The target is a HotDog ACOT-type domain-containing protein, from a fold family in which a β-sheet curls around a long helix. The site combines a strand, part of a helix and the neighboring loops, and the design facing it was a 71-residue minibinder.

Target sequence, possibly one domain of the protein: MRFLSRRLVMPNDLNYANALFGGRALEWIDEEAAMYAICQLGTNSLVTKHIGEISFESPALQGDIVEFGLEIKAVGKSSITVSCLVRNKATKKTICLADDIVFVQVDPVTRLPMPHGKNIELLKTQTEEELQTLNMLKSDQG

Starting binder: SRFRMRGVDFEPPPDLRPGEAAEQERRDPAGAPVTLRIERDRFRNELVVDFQELDPAGRLVTTVKRFPLAS

The predicted pose of the binder on its target:
């Protein structure tokens, strides 16, 4: 699992109990998972097929930095399934887990499912190559 | 009611606009109070619902789910 992105919880993100709205977090999860899936498949013709309901194990509060850990769970002919772990960056406390986020590649004209030509072994190879490149550059991601 | 979450039926307010949210108080099947925050998504034709309930220890627990709206 790789924590590739972060968001600062701002006043406009809070419900009246001063915690991050569930809907706001779900929006961030869908965006982060979609970007990850786009990059993994090399296509932007994806639709979100499924995000199940998400239960929060702990709240995110104003000023918290939340981070998004992403992992490929499954690869179908036209689909990819990812999981997203949302946690507090400073404390590492889990906020929620979105365990089954499903995207489907579609033909941009017909909108019917279209094979993406990847499999889980190929995507694991791409991930290892990306990690090797990042380690060579010794980049610091905050 | 067209919508159900965690055993609770609900309907969005008929005048709920994209980007707007409304709160509704309900009771779950066991009679315990719950609060639903029903948001109409700004871009997708969906509702986003925060379902708030108390756990046995009295802590507030949120569950979130999307519901497609009929086209």
């Amino acid at each position: 699992m790789r924590f590739l992105s972060r968001r600062l919880v701002m006043p406009n993100d809070l419900n009246y109990a001063n915690a991050l709205f569930g809907g706001r977090a779900l929006e961030w999860i869908d965006e982060e998972a979609a970007m990850y899936a786009i990059c993994q498949l090399g296509t932007n013709s994806l639709v979100t097929k499924h995000i199940g309901e998400i239960s929060f194990e702990s709240p995110a509060l104003q000023g918290d930095i939340v981070e998004f850990g992403l992992e490929i769970k499954a690869v179908g002919k036209s689909s990819i399934t990812v999981s997203c772990l949302v946690r507090n960056k400073a404390t590492k406390k889990t906020i929620c887990l979105a365990d089954d986020i499903v995207f489907v590649q579609v033909d941009p004209v017909t909108r019917l499912p279209m094979p993406h030509g990847k499999n889980i072994e190929l995507l694991k190879t791409q991930t290892e190559e990306e990690l090797q490149t990042l380690n060579m550059l010794k980049s610091d991601q905050g | 009611s067209r919508f159900r979450m965690r055993g609770v039926d609900f309907e969005p307010p008929p005048d709920l606009r994209p980007g707007e949210a409304a709160e509704q108080e309900r009771r779950d099947p066991a009679g315990a109070p719950v609060t639903l925050r029903i948001e109409r998504d700004r871009f997708r034709n969906e509702l986003v619902v925060d379902f708030q309930e108390l756990d046995p220890a009295g802590r507030l627990v949120t569950t979130v789910k999307r519901f497609p709206l009929a086209s």

The target offered Ile54, Ser55 and Phe56 on the strand, Gly22, Gly23, Leu26 and Asp30 in the helical part, and Asn15, Tyr16, Phe21 and Glu53 in the loops. The binder laid its sixth strand alongside the target's strand.

All structures and binding outcomes here were computed, not measured. Each candidate was made from the baseline, the best design up to that point, and compared with it.

## Candidate 1: L60Q

Binding was examined for the L60Q variant, and the prediction was a loss relative to the baseline. Leu60, on the binder's sixth strand, had no lasting contact with the target, and the glutamine version could not be placed reliably. The contacts did not explain the loss.

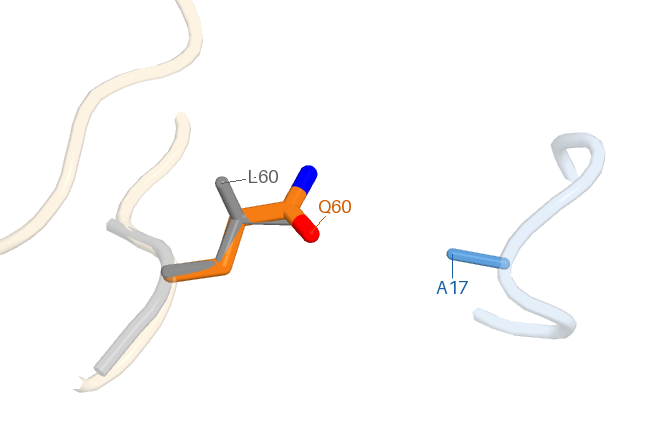
L60Q overlaid on the earlier pose near target Ala17, with the old side chain gray, the new one orange and the target blue. Dashes in these pictures mark polar contacts in a single prediction; the text follows the consensus of the predictions, so the two can differ.

## Candidate 2: R44N

When R44N was introduced, predicted binding declined. The binder's loop residue Arg44 had formed a salt bridge with target Asp30. Asparagine is shorter and neutral, so losing that charge pair may explain why the modelled complex became uncertain.

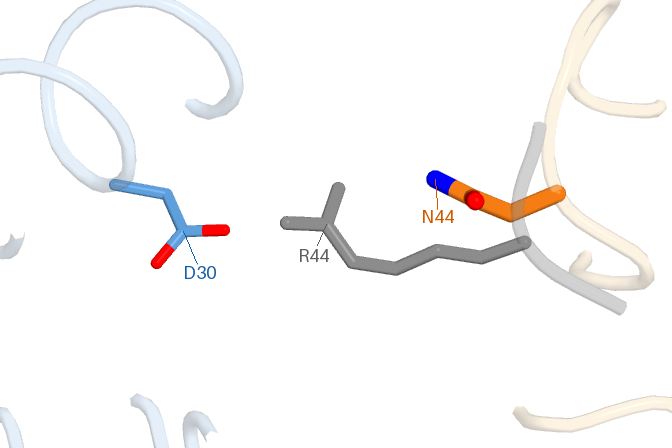
R44N beside target Asp30.

## Candidate 3: T62L

Following T62L, the complex showed improved predicted binding. Like threonine, leucine on the binder's sixth strand hydrogen-bonded backbone to backbone with target Phe56 and rested against that residue. The larger, nonpolar side chain probably suited the aromatic ring better. T62L joined the baseline.

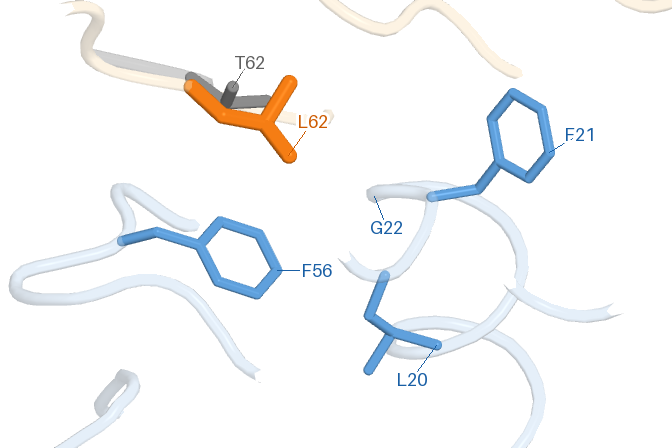
T62L with target Leu20, Phe21, Gly22 and Phe56.

## Candidate 4: D50N

With D50N, the modelled association deteriorated sharply, leaving no dependable pose. Asp50, on the binder's fifth strand, had sat against target Gly22 and hydrogen-bonded to the backbone of Gly22 and Gly23. Asparagine is nearly the same shape, suggesting that the negative charge mattered: carboxylates are good partners for exposed backbone NH groups.

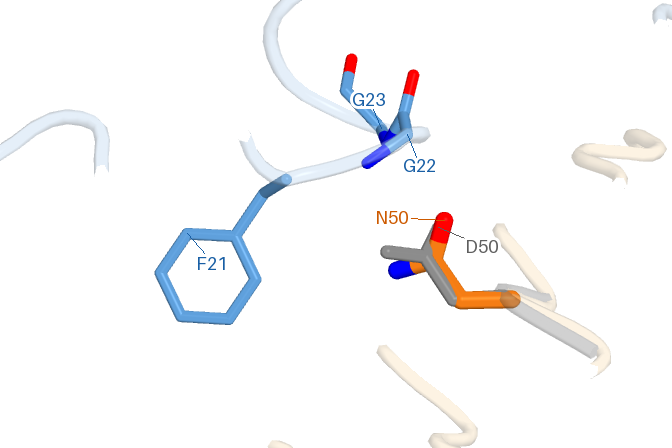
D50N overlaid on the earlier pose by target Phe21, Gly22 and Gly23.

## Candidate 5: D50Y

For D50Y, the predicted result was a large loss, again without a trustworthy pose. Tyrosine removed the binder's carboxylate and brought a bulky ring, probably a poor fit so close to the backbone of the target's glycines.

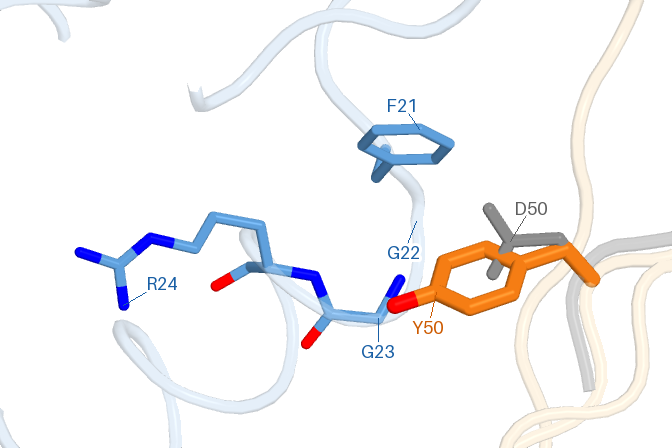
D50Y overlaid on the earlier pose by target Phe21 through Arg24.

## Candidate 6: Q52D

When Q52D went into the baseline, predicted binding fell steeply and the binder's placement became unclear. Gln52, on its fifth strand, had only grazed target Asn15, too little to explain the drop. A second negative charge near binder Asp50, or aspartate's poor strand propensity, may have contributed.

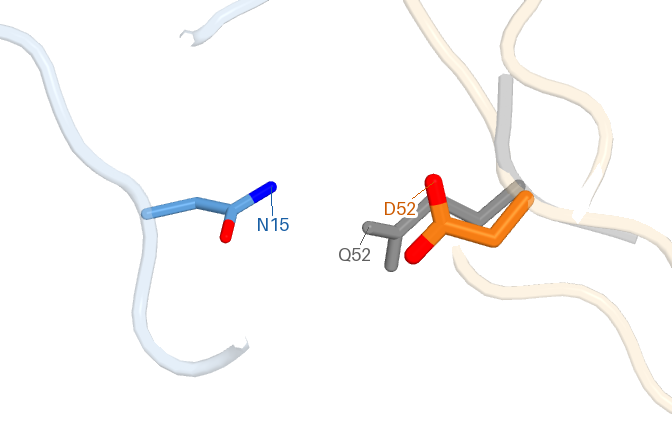
Q52D overlaid on the earlier pose near target Asn15.

## Candidate 7: L62K

Following L62K, predicted binding was badly impaired, and no reliable complex emerged. Lysine put a charge where the binder's leucine had leaned on target Phe56, and burying it there would probably be costly.

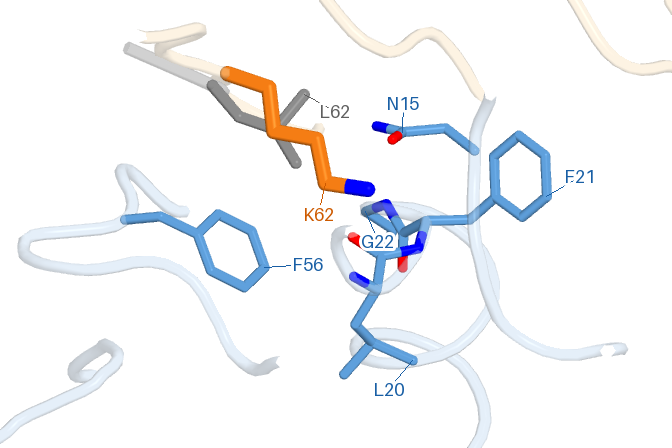
L62K overlaid on the earlier pose among target Asn15, Phe21, Gly22 and Phe56.

## Candidate 8: M5K and V64L

With M5K and V64L together, the computed association weakened greatly and the pose became doubtful. Met5, on the binder's first strand, had only brushed target Glu53. Val64, on the sixth, had nestled among target Gly22, Leu26, Ile54 and Phe56 while pairing with the Ile54 backbone. Leucine may have crowded that spot, but neither mutation was tested alone.

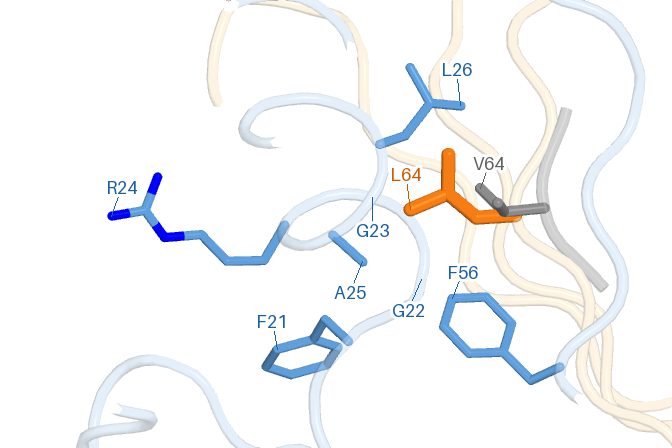
V64L overlaid on the earlier pose among target Gly22, Leu26 and Phe56.

## Candidate 9: L62N and V64R

The variant carrying L62N and V64R was predicted to bind far worse, and could not be positioned with confidence. Both binder positions had faced the nonpolar patch around target Phe56, plausibly a poor home for an amide and a long, charged side chain. Their effects could not be separated.

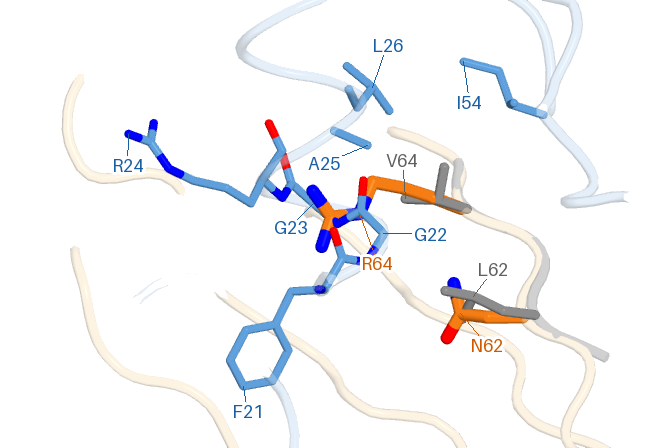
L62N and V64R overlaid on the earlier pose near target Gly22, Leu26 and Ile54.

## Candidate 10: L62I

When L62I was introduced, predicted binding dropped heavily and the pose was unresolved. Isoleucine is as nonpolar as leucine, so shape probably mattered against target Phe56. Its branching next to the backbone was not a full explanation, since the binder's original threonine branches there too.

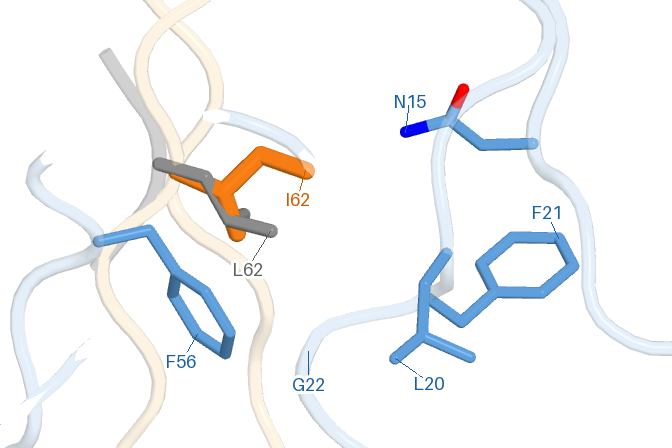
L62I with target Leu20, Phe21, Gly22 and Phe56.

## Candidate 11: R66E

Following R66E, the complex showed much poorer predicted binding and no settled arrangement. Arg66, on the binder's sixth strand, had lain against target Leu26 and Asp30, forming a salt bridge with the latter. Glutamate likely turned that attraction into repulsion.

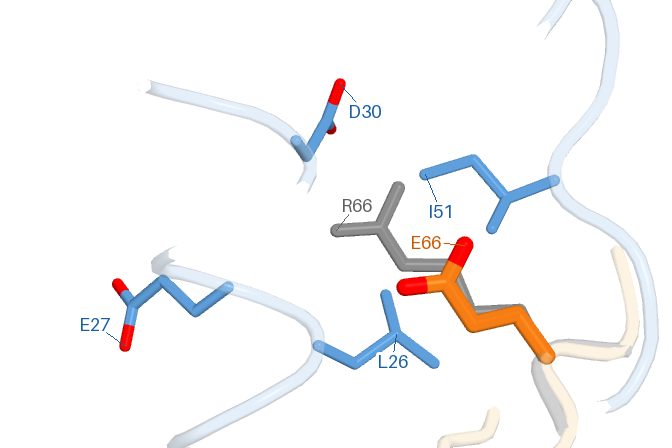
R66E overlaid on the earlier pose near target Leu26, Glu27 and Asp30.

## Candidate 12: R37L

With R37L, the modelled association worsened markedly, and the binder had no clear placement. Arg37, on its fourth strand, had rested on target Phe21. Arginine can lay its flat, charged tip over an aromatic ring, and leucine may have lacked the reach or chemistry to substitute.

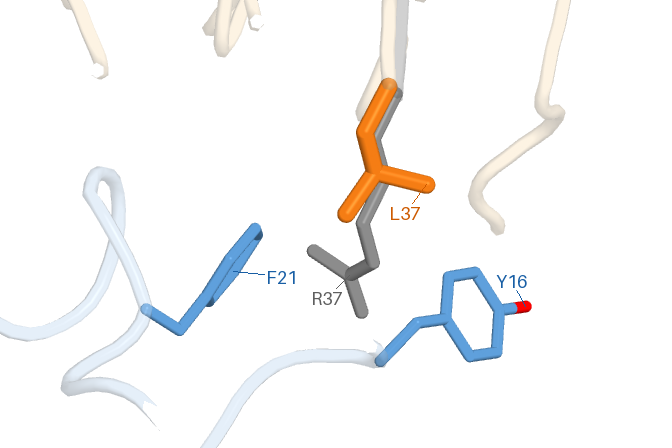
R37L near target Tyr16 and Phe21.

## Candidate 13: Q52V

For Q52V, the prediction was a gain over the baseline. Binder Gln52's faint touch on target Asn15 disappeared, and valine made no persistent contact in its place. Valine favors strands, unlike the aspartate tried earlier, so it may have steadied the binder's sheet. Q52V was carried forward.

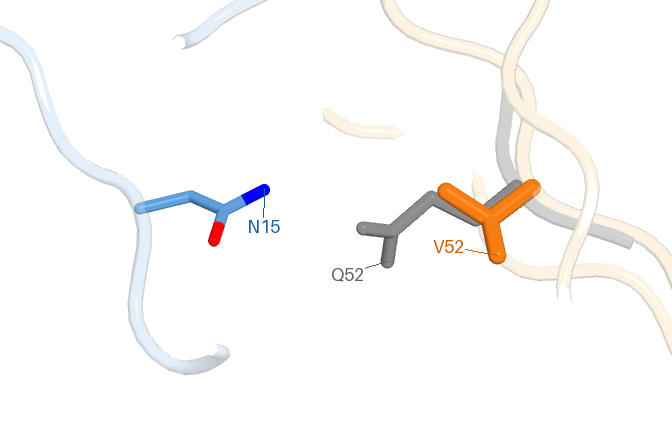
Q52V near target Asn15.

## Candidate 14: E23S

When E23S was introduced, predicted binding held about steady. Glu23, on the binder's third strand, had only skimmed target Tyr16, and serine kept no regular contact, so little seemed to depend on it. The baseline retained glutamate.

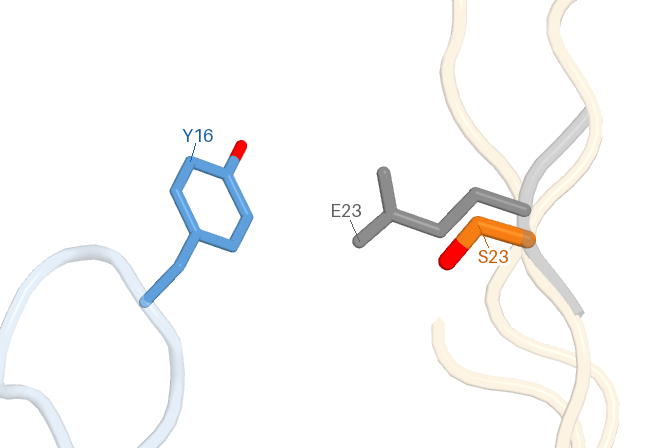
E23S near target Tyr16.

## Candidate 15: R6H and D50H

Following R6H and D50H, predicted binding was severely impaired, with no convincing pose. Binder Arg6, in a loop, had formed a salt bridge with target Glu53, while Asp50 had held the target's glycine backbone. Mostly neutral histidine would imitate neither well. The result fit the earlier Asp50 replacements, but left the share due to R6H unknown.

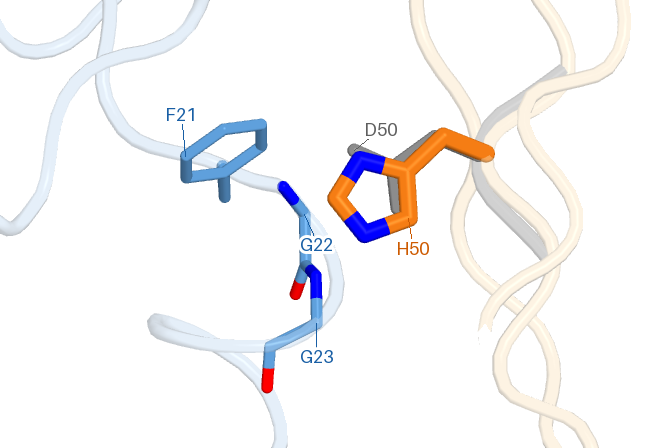
D50H overlaid on the earlier pose by target Phe21, Gly22 and Gly23.

## Candidate 16: E53R and L60Q

With E53R and L60Q, the modelled association improved. Binder position 53, on the fifth strand, had no sustained target contact before or after. Gln60, however, gained a hydrogen bond to target Asn15, and binder Thr35 and Val52 settled against target Tyr16.

L60Q alone had hurt predicted binding on the starting design, so its effect may have depended on E53R or on the mutations adopted since. Neither mutation could claim the credit alone, and both entered the baseline.

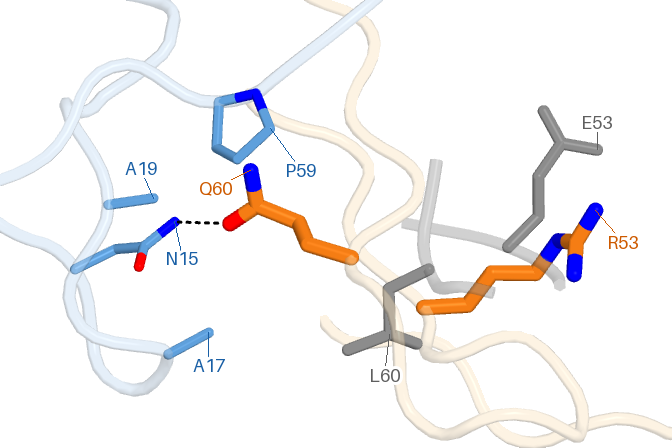
E53R and L60Q near target Asn15, Ala17, Ala19 and Pro59.

## Candidate 17: M5Y

The predicted result for M5Y was a large loss. Binder Met5 had no stable contact by then, whereas tyrosine leaned on target Glu53 and hydrogen-bonded to it. Elsewhere, though, binder Val52 left target Tyr16 and Gln60 lost its bond to Asn15. The new contact may have shifted the binder away from that loop.

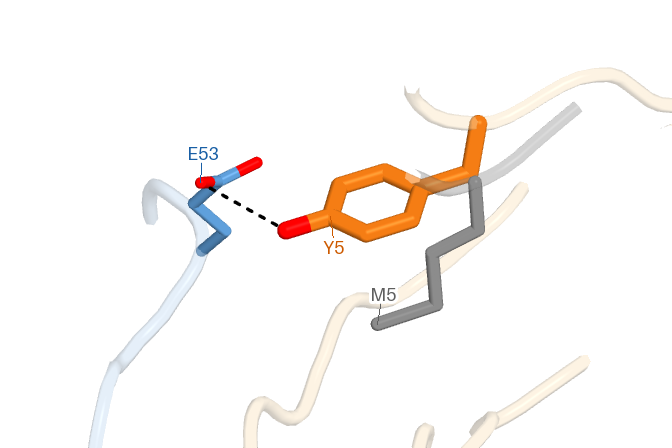
M5Y beside target Glu53.

## Candidate 18: T35V

When T35V was introduced, predicted binding declined sharply. Thr35, on the binder's fourth strand, had touched target Tyr16, and the similarly sized valine did not. Binder Glu23 and Arg59 met Tyr16 instead, and Val61 reached target Phe56. Meanwhile, the binder lost its Arg6 salt bridge to Glu53, its Gln60 bond to Asn15 and a contact between Leu62 and Gly22. Threonine's hydroxyl may have helped maintain the earlier arrangement.

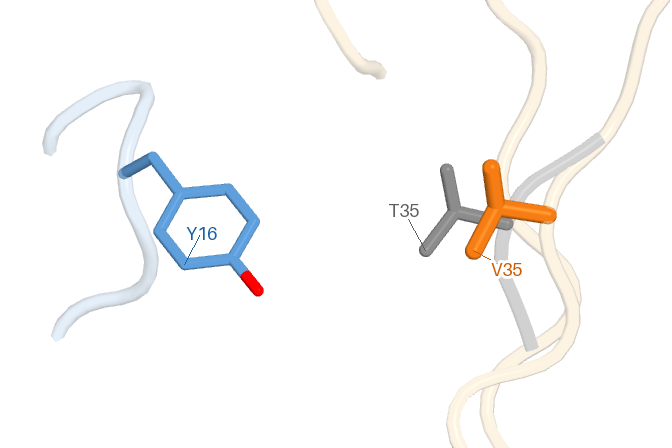
T35V beside target Tyr16.

## What the target wants

The best design was candidate 16, carrying Q52V, E53R, L60Q and T62L. It was predicted to bind far better than the start, with a confidently modelled interface.

Final binder: SRFRMRGVDFEPPPDLRPGEAAEQERRDPAGAPVTLRIERDRFRNELVVDFVRLDPAGRQVLTVKRFPLAS

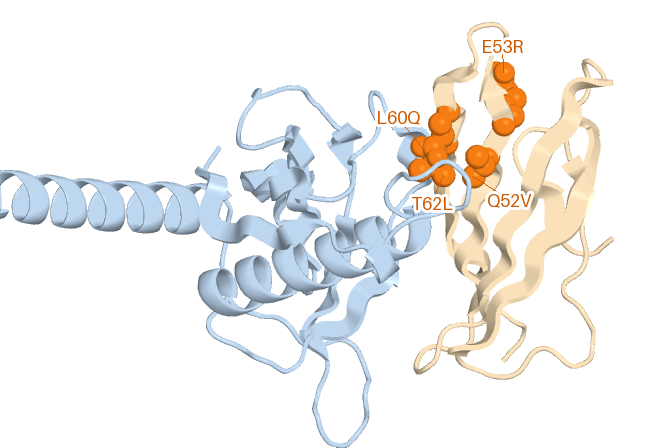
The final complex, with the target pale blue, the binder pale orange and the changed side chains as orange spheres.

The predictions favored a binder strand paired with target Ile54 and Phe56, presenting leucine at 62 and valine at 64 to the nonpolar patch. Between them, binder Thr63 hydrogen-bonded to target Ser55. Aspartate at binder position 50 was preferred over every alternative tried against the backbone of Gly22 and Gly23.

Around that core, the predictions favored binder arginines at 44 and 66 for target Asp30, and at 37 for Phe21. Arg6 paired with target Glu53, though it was never changed alone. At the target's Asn15 and Tyr16 loop, the favored combination was binder Thr35, Val52 and Gln60, with Arg53 alongside.

The predictions argued against removing those charge partners, placing charge in the nonpolar patch, putting aspartate at binder position 52, or gaining a contact at the expense of established ones. Even conservative swaps such as D50N, L62I and T35V brought large predicted losses, suggesting that this site is particular about both shape and polarity.